# Substitutions in a nanobody designed against acylphosphatase

The starting design was a 124-residue nanobody modelled against acylphosphatase from Oceanobacillus iheyensis. Its three binding loops, CDR1 to CDR3, lay across a helix and the neighbouring strands of the target.

Target sequence: MRHIKVNVKGQVQGVGFRYFTQQAATENAIVGWVRNEDDGSVLIEAQGEDKNVDAFLNEVEKGPTKFARVQDMEVKELAEDTELTKFEVKY

Starting nanobody: QVQLVESGGGLVQAGGSLRLSCAASRYTDSIKFTAWFRRAPGKEREFVAAIRLRLDSTYYADSVKGRFTISRDHAKNTVSLQMNSLRPEDTAVYYCAIARRYFLGTEPEKYDYWGQGTRVTVSA

Residues are numbered sequentially along each chain, without an antibody numbering scheme. In CDR2, R52 and S57 engaged target D72, R54 paired with target E61, and L55 lay between helix and strand. K32 of CDR1 reached target N58 and E61. In CDR3, Y102 rested against target L57, E61 and M73, while R101 formed salt bridges with target D50 and D54, and K110 with target E77.

All structures and binding outcomes here were computed, and none was measured.

## R52I, S57N and Y102H

The first mutant combined three substitutions. R52 had formed a salt bridge with target D72 and a hydrogen bond to the M73 backbone, S57 had hydrogen-bonded to target D72, and Y102 to target E61.

Predicted binding was weaker, so the starting design remained the current lead. The mutant could not be placed reliably on the target, and no single substitution could be blamed.

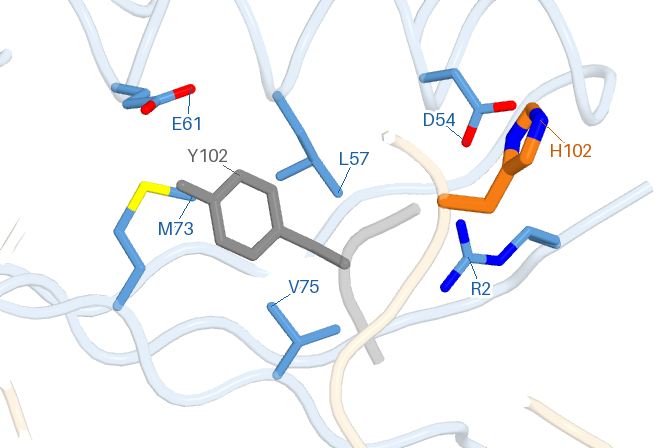
Y102H laid onto the starting pose, with the old side chain gray, the new one orange, and target residues including L57, E61 and M73 blue. Here and below, any dashes link polar atoms that lie close in one sampled model; the text follows the consensus of the predictions, so the two can differ.

## L55M

Methionine replaced the CDR2 leucine that lay against target E61 and V70 through M73.

Predicted affinity was lower. The binding geometry was uncertain, but a flexible, unbranched side chain may have fitted this surface less well than leucine.

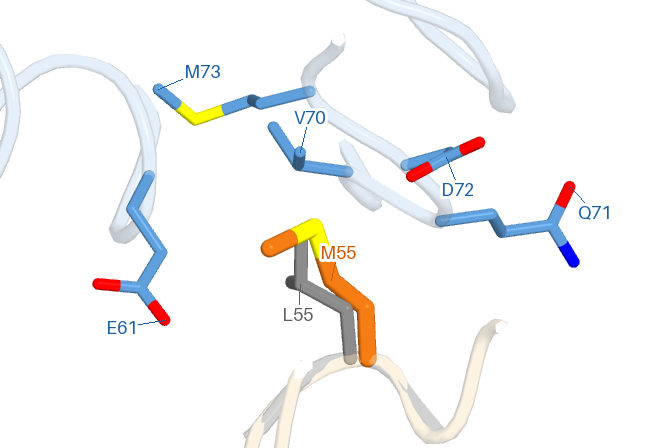
L55M beside target E61 and V70 through M73.

## L104S

In CDR3, L104, whose backbone hydrogen-bonded to that of target V75, became serine.

Predicted binding was essentially unchanged, and the substitution was not kept. Serine only grazed V75. Nanobody Y59 gained a hydrogen bond to target D72, while K32 and R101 lost salt bridges to target E61 and D54, so gains and losses may have cancelled.

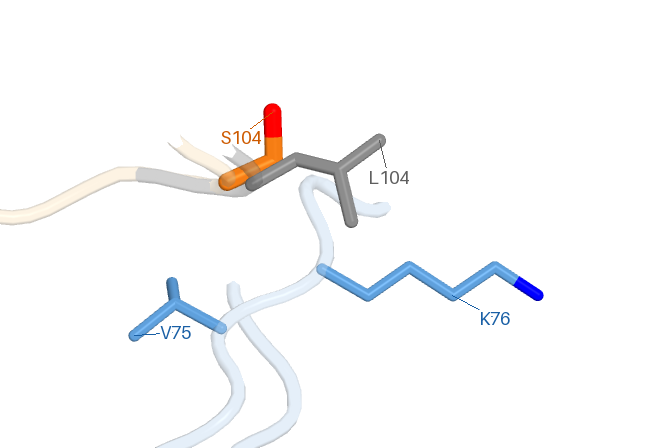
L104S near target V75 and K76.

## F103W

F103 of CDR3, in only light contact with target R2, V75 and E77, was enlarged to tryptophan.

The mutant had lower predicted affinity and no dependable pose. The larger ring may have been hard for the loop to accommodate.

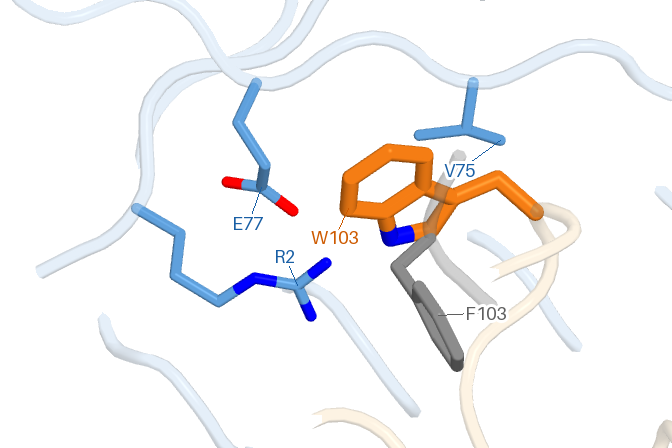
F103W with target R2, V75 and E77.

## F103L

The same lightly contacting phenylalanine was next exchanged for leucine.

Predicted binding was weaker, again with an unresolved placement. Since both larger and smaller replacements fared worse, phenylalanine may have helped to shape CDR3.

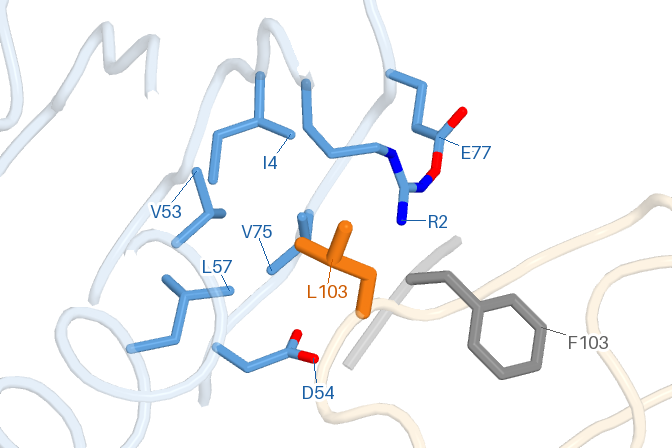
F103L among target residues including R2, L57 and V75.

## Y102H

Histidine alone replaced Y102, which had leaned on target L57, E61 and M73 and hydrogen-bonded to E61.

Predicted affinity was much higher, and this mutant became the current lead. Histidine preserved that packing and a backbone hydrogen bond to target R2, but bonded to target N58 instead of E61. Nanobody Y59 gained a hydrogen bond to target D72, and K32 and R54 lost their salt bridges to E61. The smaller polar ring probably sat more comfortably against the helix. By inference, the first mutant had suffered from R52I, S57N or both.

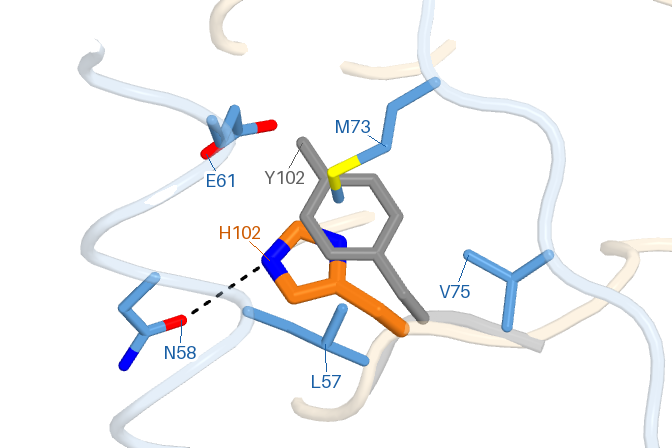
Y102H with target L57, N58, E61, M73 and V75.

## I31T, T34V and R52Y

I31 and T34 of CDR1 had no consistent target contact, whereas R52 lay against target M73 and hydrogen-bonded to its backbone.

Changing all three made predicted binding much weaker, and no reliable complex emerged. Loss of the long, positive arginine near acidic target D72 was a plausible cause, although it was not isolated.

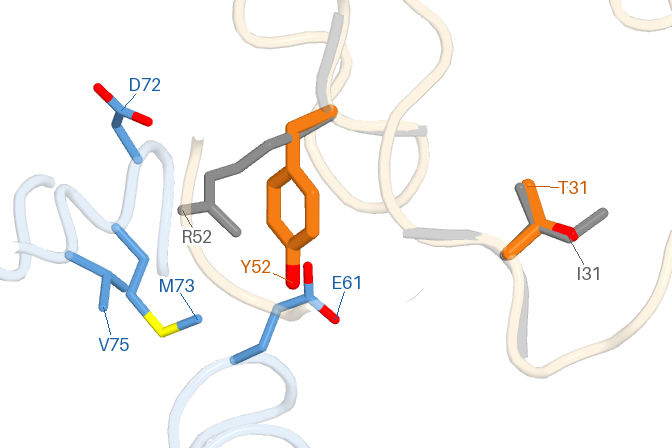
R52Y and I31T laid onto the earlier pose, with target E61, D72, M73 and V75.

## L104S

Serine again replaced L104, the backbone partner of target V75, this time alongside H102.

Predicted affinity was higher, and L104S joined Y102H in the current lead. Serine merely brushed V75 and the backbone hydrogen bond disappeared, so the contacts did not explain the gain. Its earlier neutral result suggested that its value depended on residue 102.

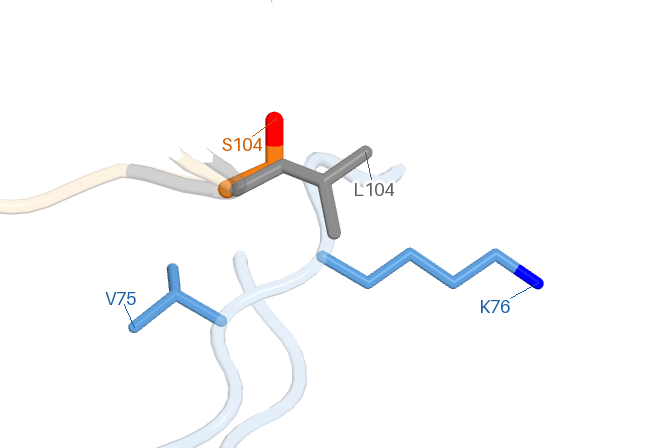
L104S beside target V75 and K76.

## T34V, L53W and R100L

One residue changed in each loop, at positions that made no sustained contact with the target.

Stronger predicted binding followed, and all three substitutions entered the current lead. The new side chains also stayed off the target, but nanobody R52 regained its salt bridge with target D72, while H102 ceased packing against target E61. An indirect effect on loop shape seemed likely, with no way to divide the credit.

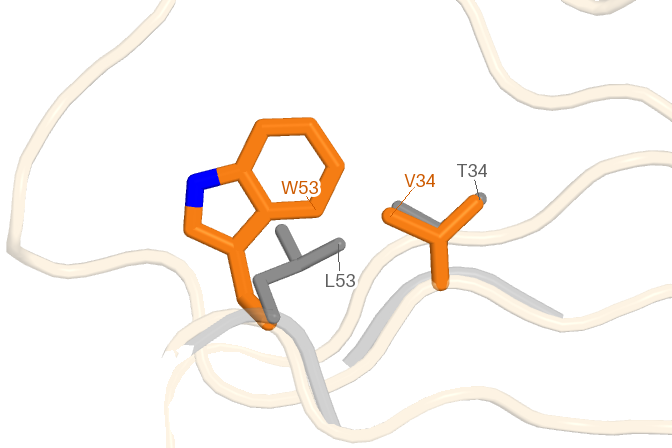
T34V and L53W, with no target residue close enough to draw.

## L55Q, Y59F and S104T

L55 had covered target E61 and V70 through D72. Y59 of CDR2 had hydrogen-bonded to target D72 and the M73 backbone, and S104 had scarcely reached target V75.

Predicted affinity was far lower. Glutamine gained a hydrogen bond to E61 and threonine one to the V75 backbone, but phenylalanine lost steady contact with the target. The new bonds may have been poor compensation for losing the tyrosine hydroxyl or the nonpolar leucine.

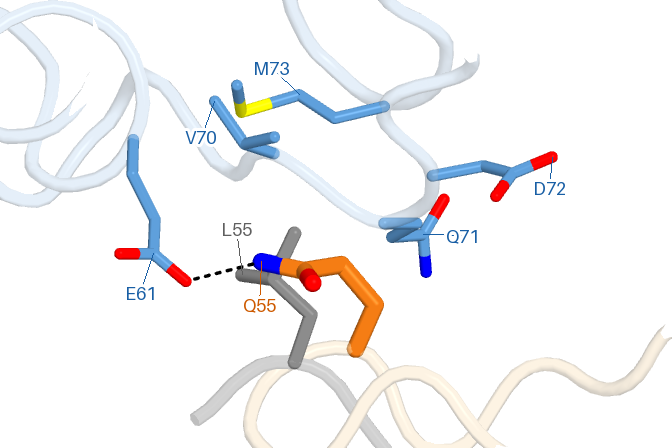
L55Q against target E61 and V70 through M73.

## K32Y

Tyrosine replaced the CDR1 lysine that hydrogen-bonded to target N58.

This mutant was predicted to bind much more weakly. Tyrosine kept the bond to N58, but nanobody Y59 no longer packed against target D72. Those small changes hardly explained the loss, though a positive, flexible side chain may have suited the acidic helix better.

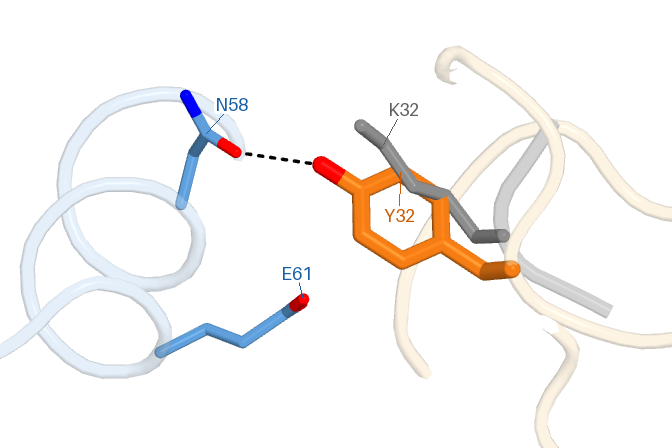
K32Y with target N58 and E61.

## T106P

T106, a CDR3 residue without a regular partner on the target, became proline.

Predicted binding was far weaker. Proline made no steady contact either, but K110 lost its salt bridge to target E77 and R101 its packing against target D54. Proline restricts the backbone and may have distorted the loop carrying both residues.

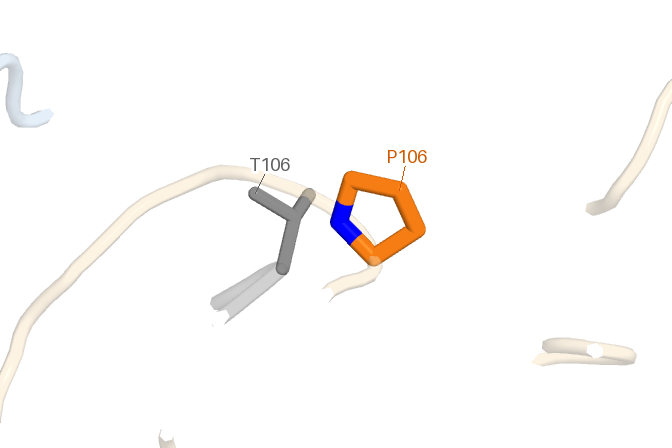
T106P, with no target residue near enough to appear.

## R52Y, L55S and H102T

These substitutions spanned the interface: R52 had engaged target D72 and M73, L55 had bridged helix and strand, and H102 had rested on target L57 and M73.

The result was much lower predicted affinity, with no trustworthy pose. Losing a charge and shrinking two packing side chains probably removed too much support at once.

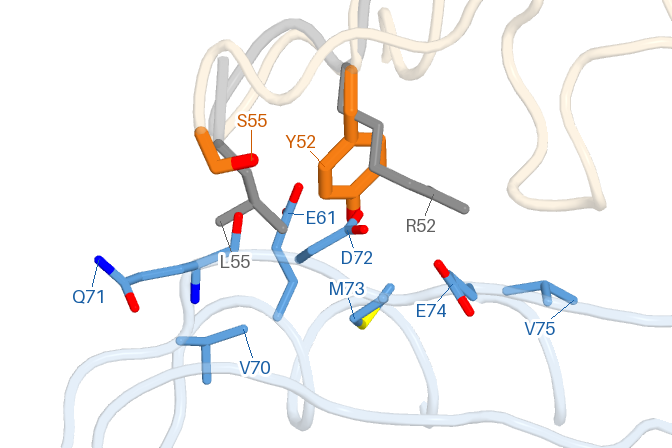
L55S and R52Y laid onto the earlier pose, with target E61 and V70 through V75.

## L55Y

Tyrosine alone replaced the leucine lying across target E61, V70, Q71 and D72.

Predicted affinity fell far below that of the current lead. Tyrosine retained those contacts and hydrogen-bonded to E61, but R52 lost packing against target M73, as did S57 and Y59 against D72. The bulky ring may have loosened the rest of CDR2 from the strand.

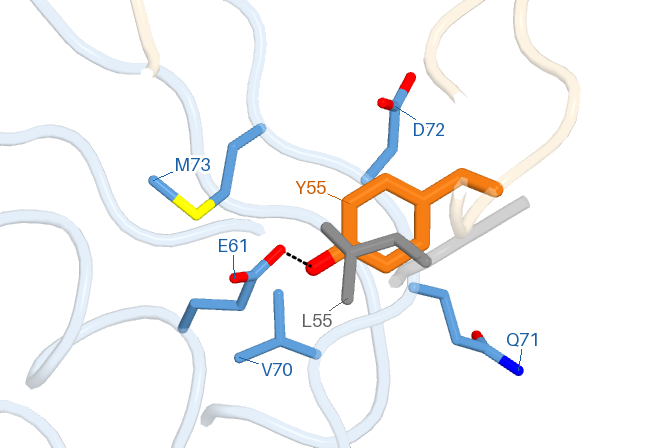
L55Y beside target E61 and V70 through M73.

## L55F, S57I and Y59I

Within CDR2, L55 had packed between the target's helix and strand, while S57 and Y59 had hydrogen-bonded to target D72.

Together, the replacements gave much weaker predicted binding. F55 extended its packing to target M73, but I57 touched D72 without bonding to it, and I59 lost consistent contact. Isoleucine has no hydroxyl, so the D72 carboxylate was probably left short of polar partners.

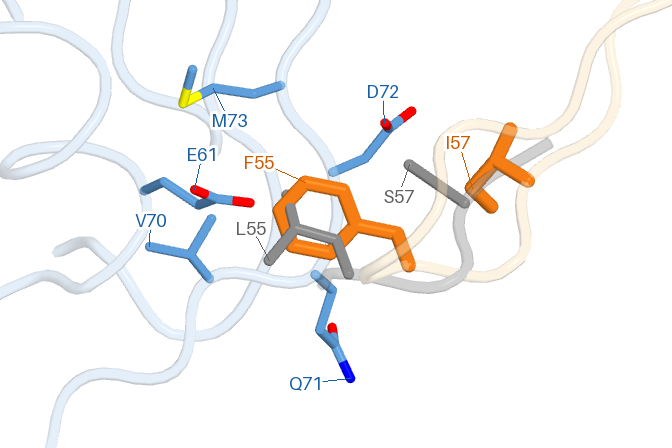
L55F and S57I with target E61 and V70 through M73.

## L55G, S57H and S104R

Before these substitutions, L55 had lain on target E61 and V70 through D72, S57 had bonded to D72, and S104 had skimmed target V75.

Predicted affinity was much lower, and the nanobody shifted on the target. Glycine kept only a faint contact with target Q71, histidine met D72 without a hydrogen bond, and arginine found no stable partner. Losing the leucine's packing and the serine's bond may have unseated CDR2.

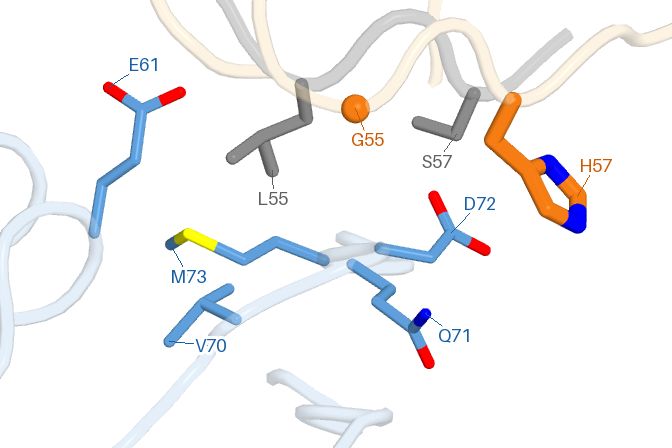
L55G and S57H near target E61 and V70 through M73.

## The final design and what the target favors

The best design carried T34V, L53W, R100L, Y102H and L104S. Its interface was modelled with confidence, and its predicted binding was much stronger than that of the starting design.

Final nanobody: QVQLVESGGGLVQAGGSLRLSCAASRYTDSIKFVAWFRRAPGKEREFVAAIRWRLDSTYYADSVKGRFTISRDHAKNTVSLQMNSLRPEDTAVYYCAIALRHFSGTEPEKYDYWGQGTRVTVSA

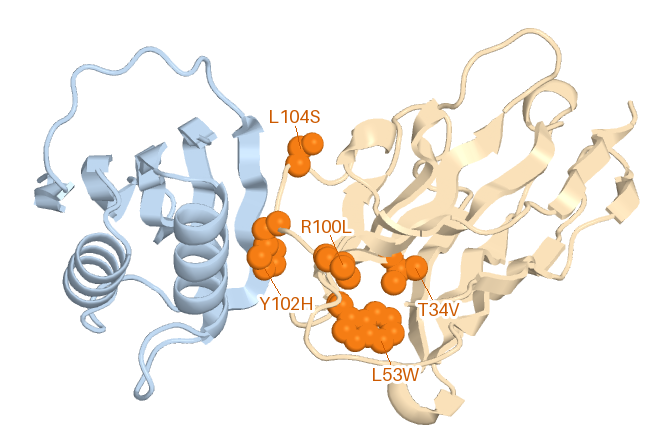
The final complex, with the target pale blue, the nanobody pale orange, and side chains that differ from the start as orange spheres.

The predictions favored a CDR2 that met target D72 and the M73 backbone with a positive charge and hydroxyl groups, supplied by R52, S57 and Y59. Beside them, leucine was preferred to methionine or tyrosine at position 55. Along the target helix, they favored lysine at nanobody position 32 and, most clearly, a compact histidine at 102. R101 against target D54 and K110 paired with target E77 completed the interface. Phenylalanine was preferred at 103, serine helped at 104 once H102 was present, and V34, W53 and L100 helped as a group.

The predictions argued against proline at 106 and against combinations that stripped polar partners from target D72. Extra hydrogen bonds or salt bridges to target E61 repeatedly accompanied weaker predicted binding, so the favored binder packed against that residue and directed its polar groups toward D72 and the adjoining backbone.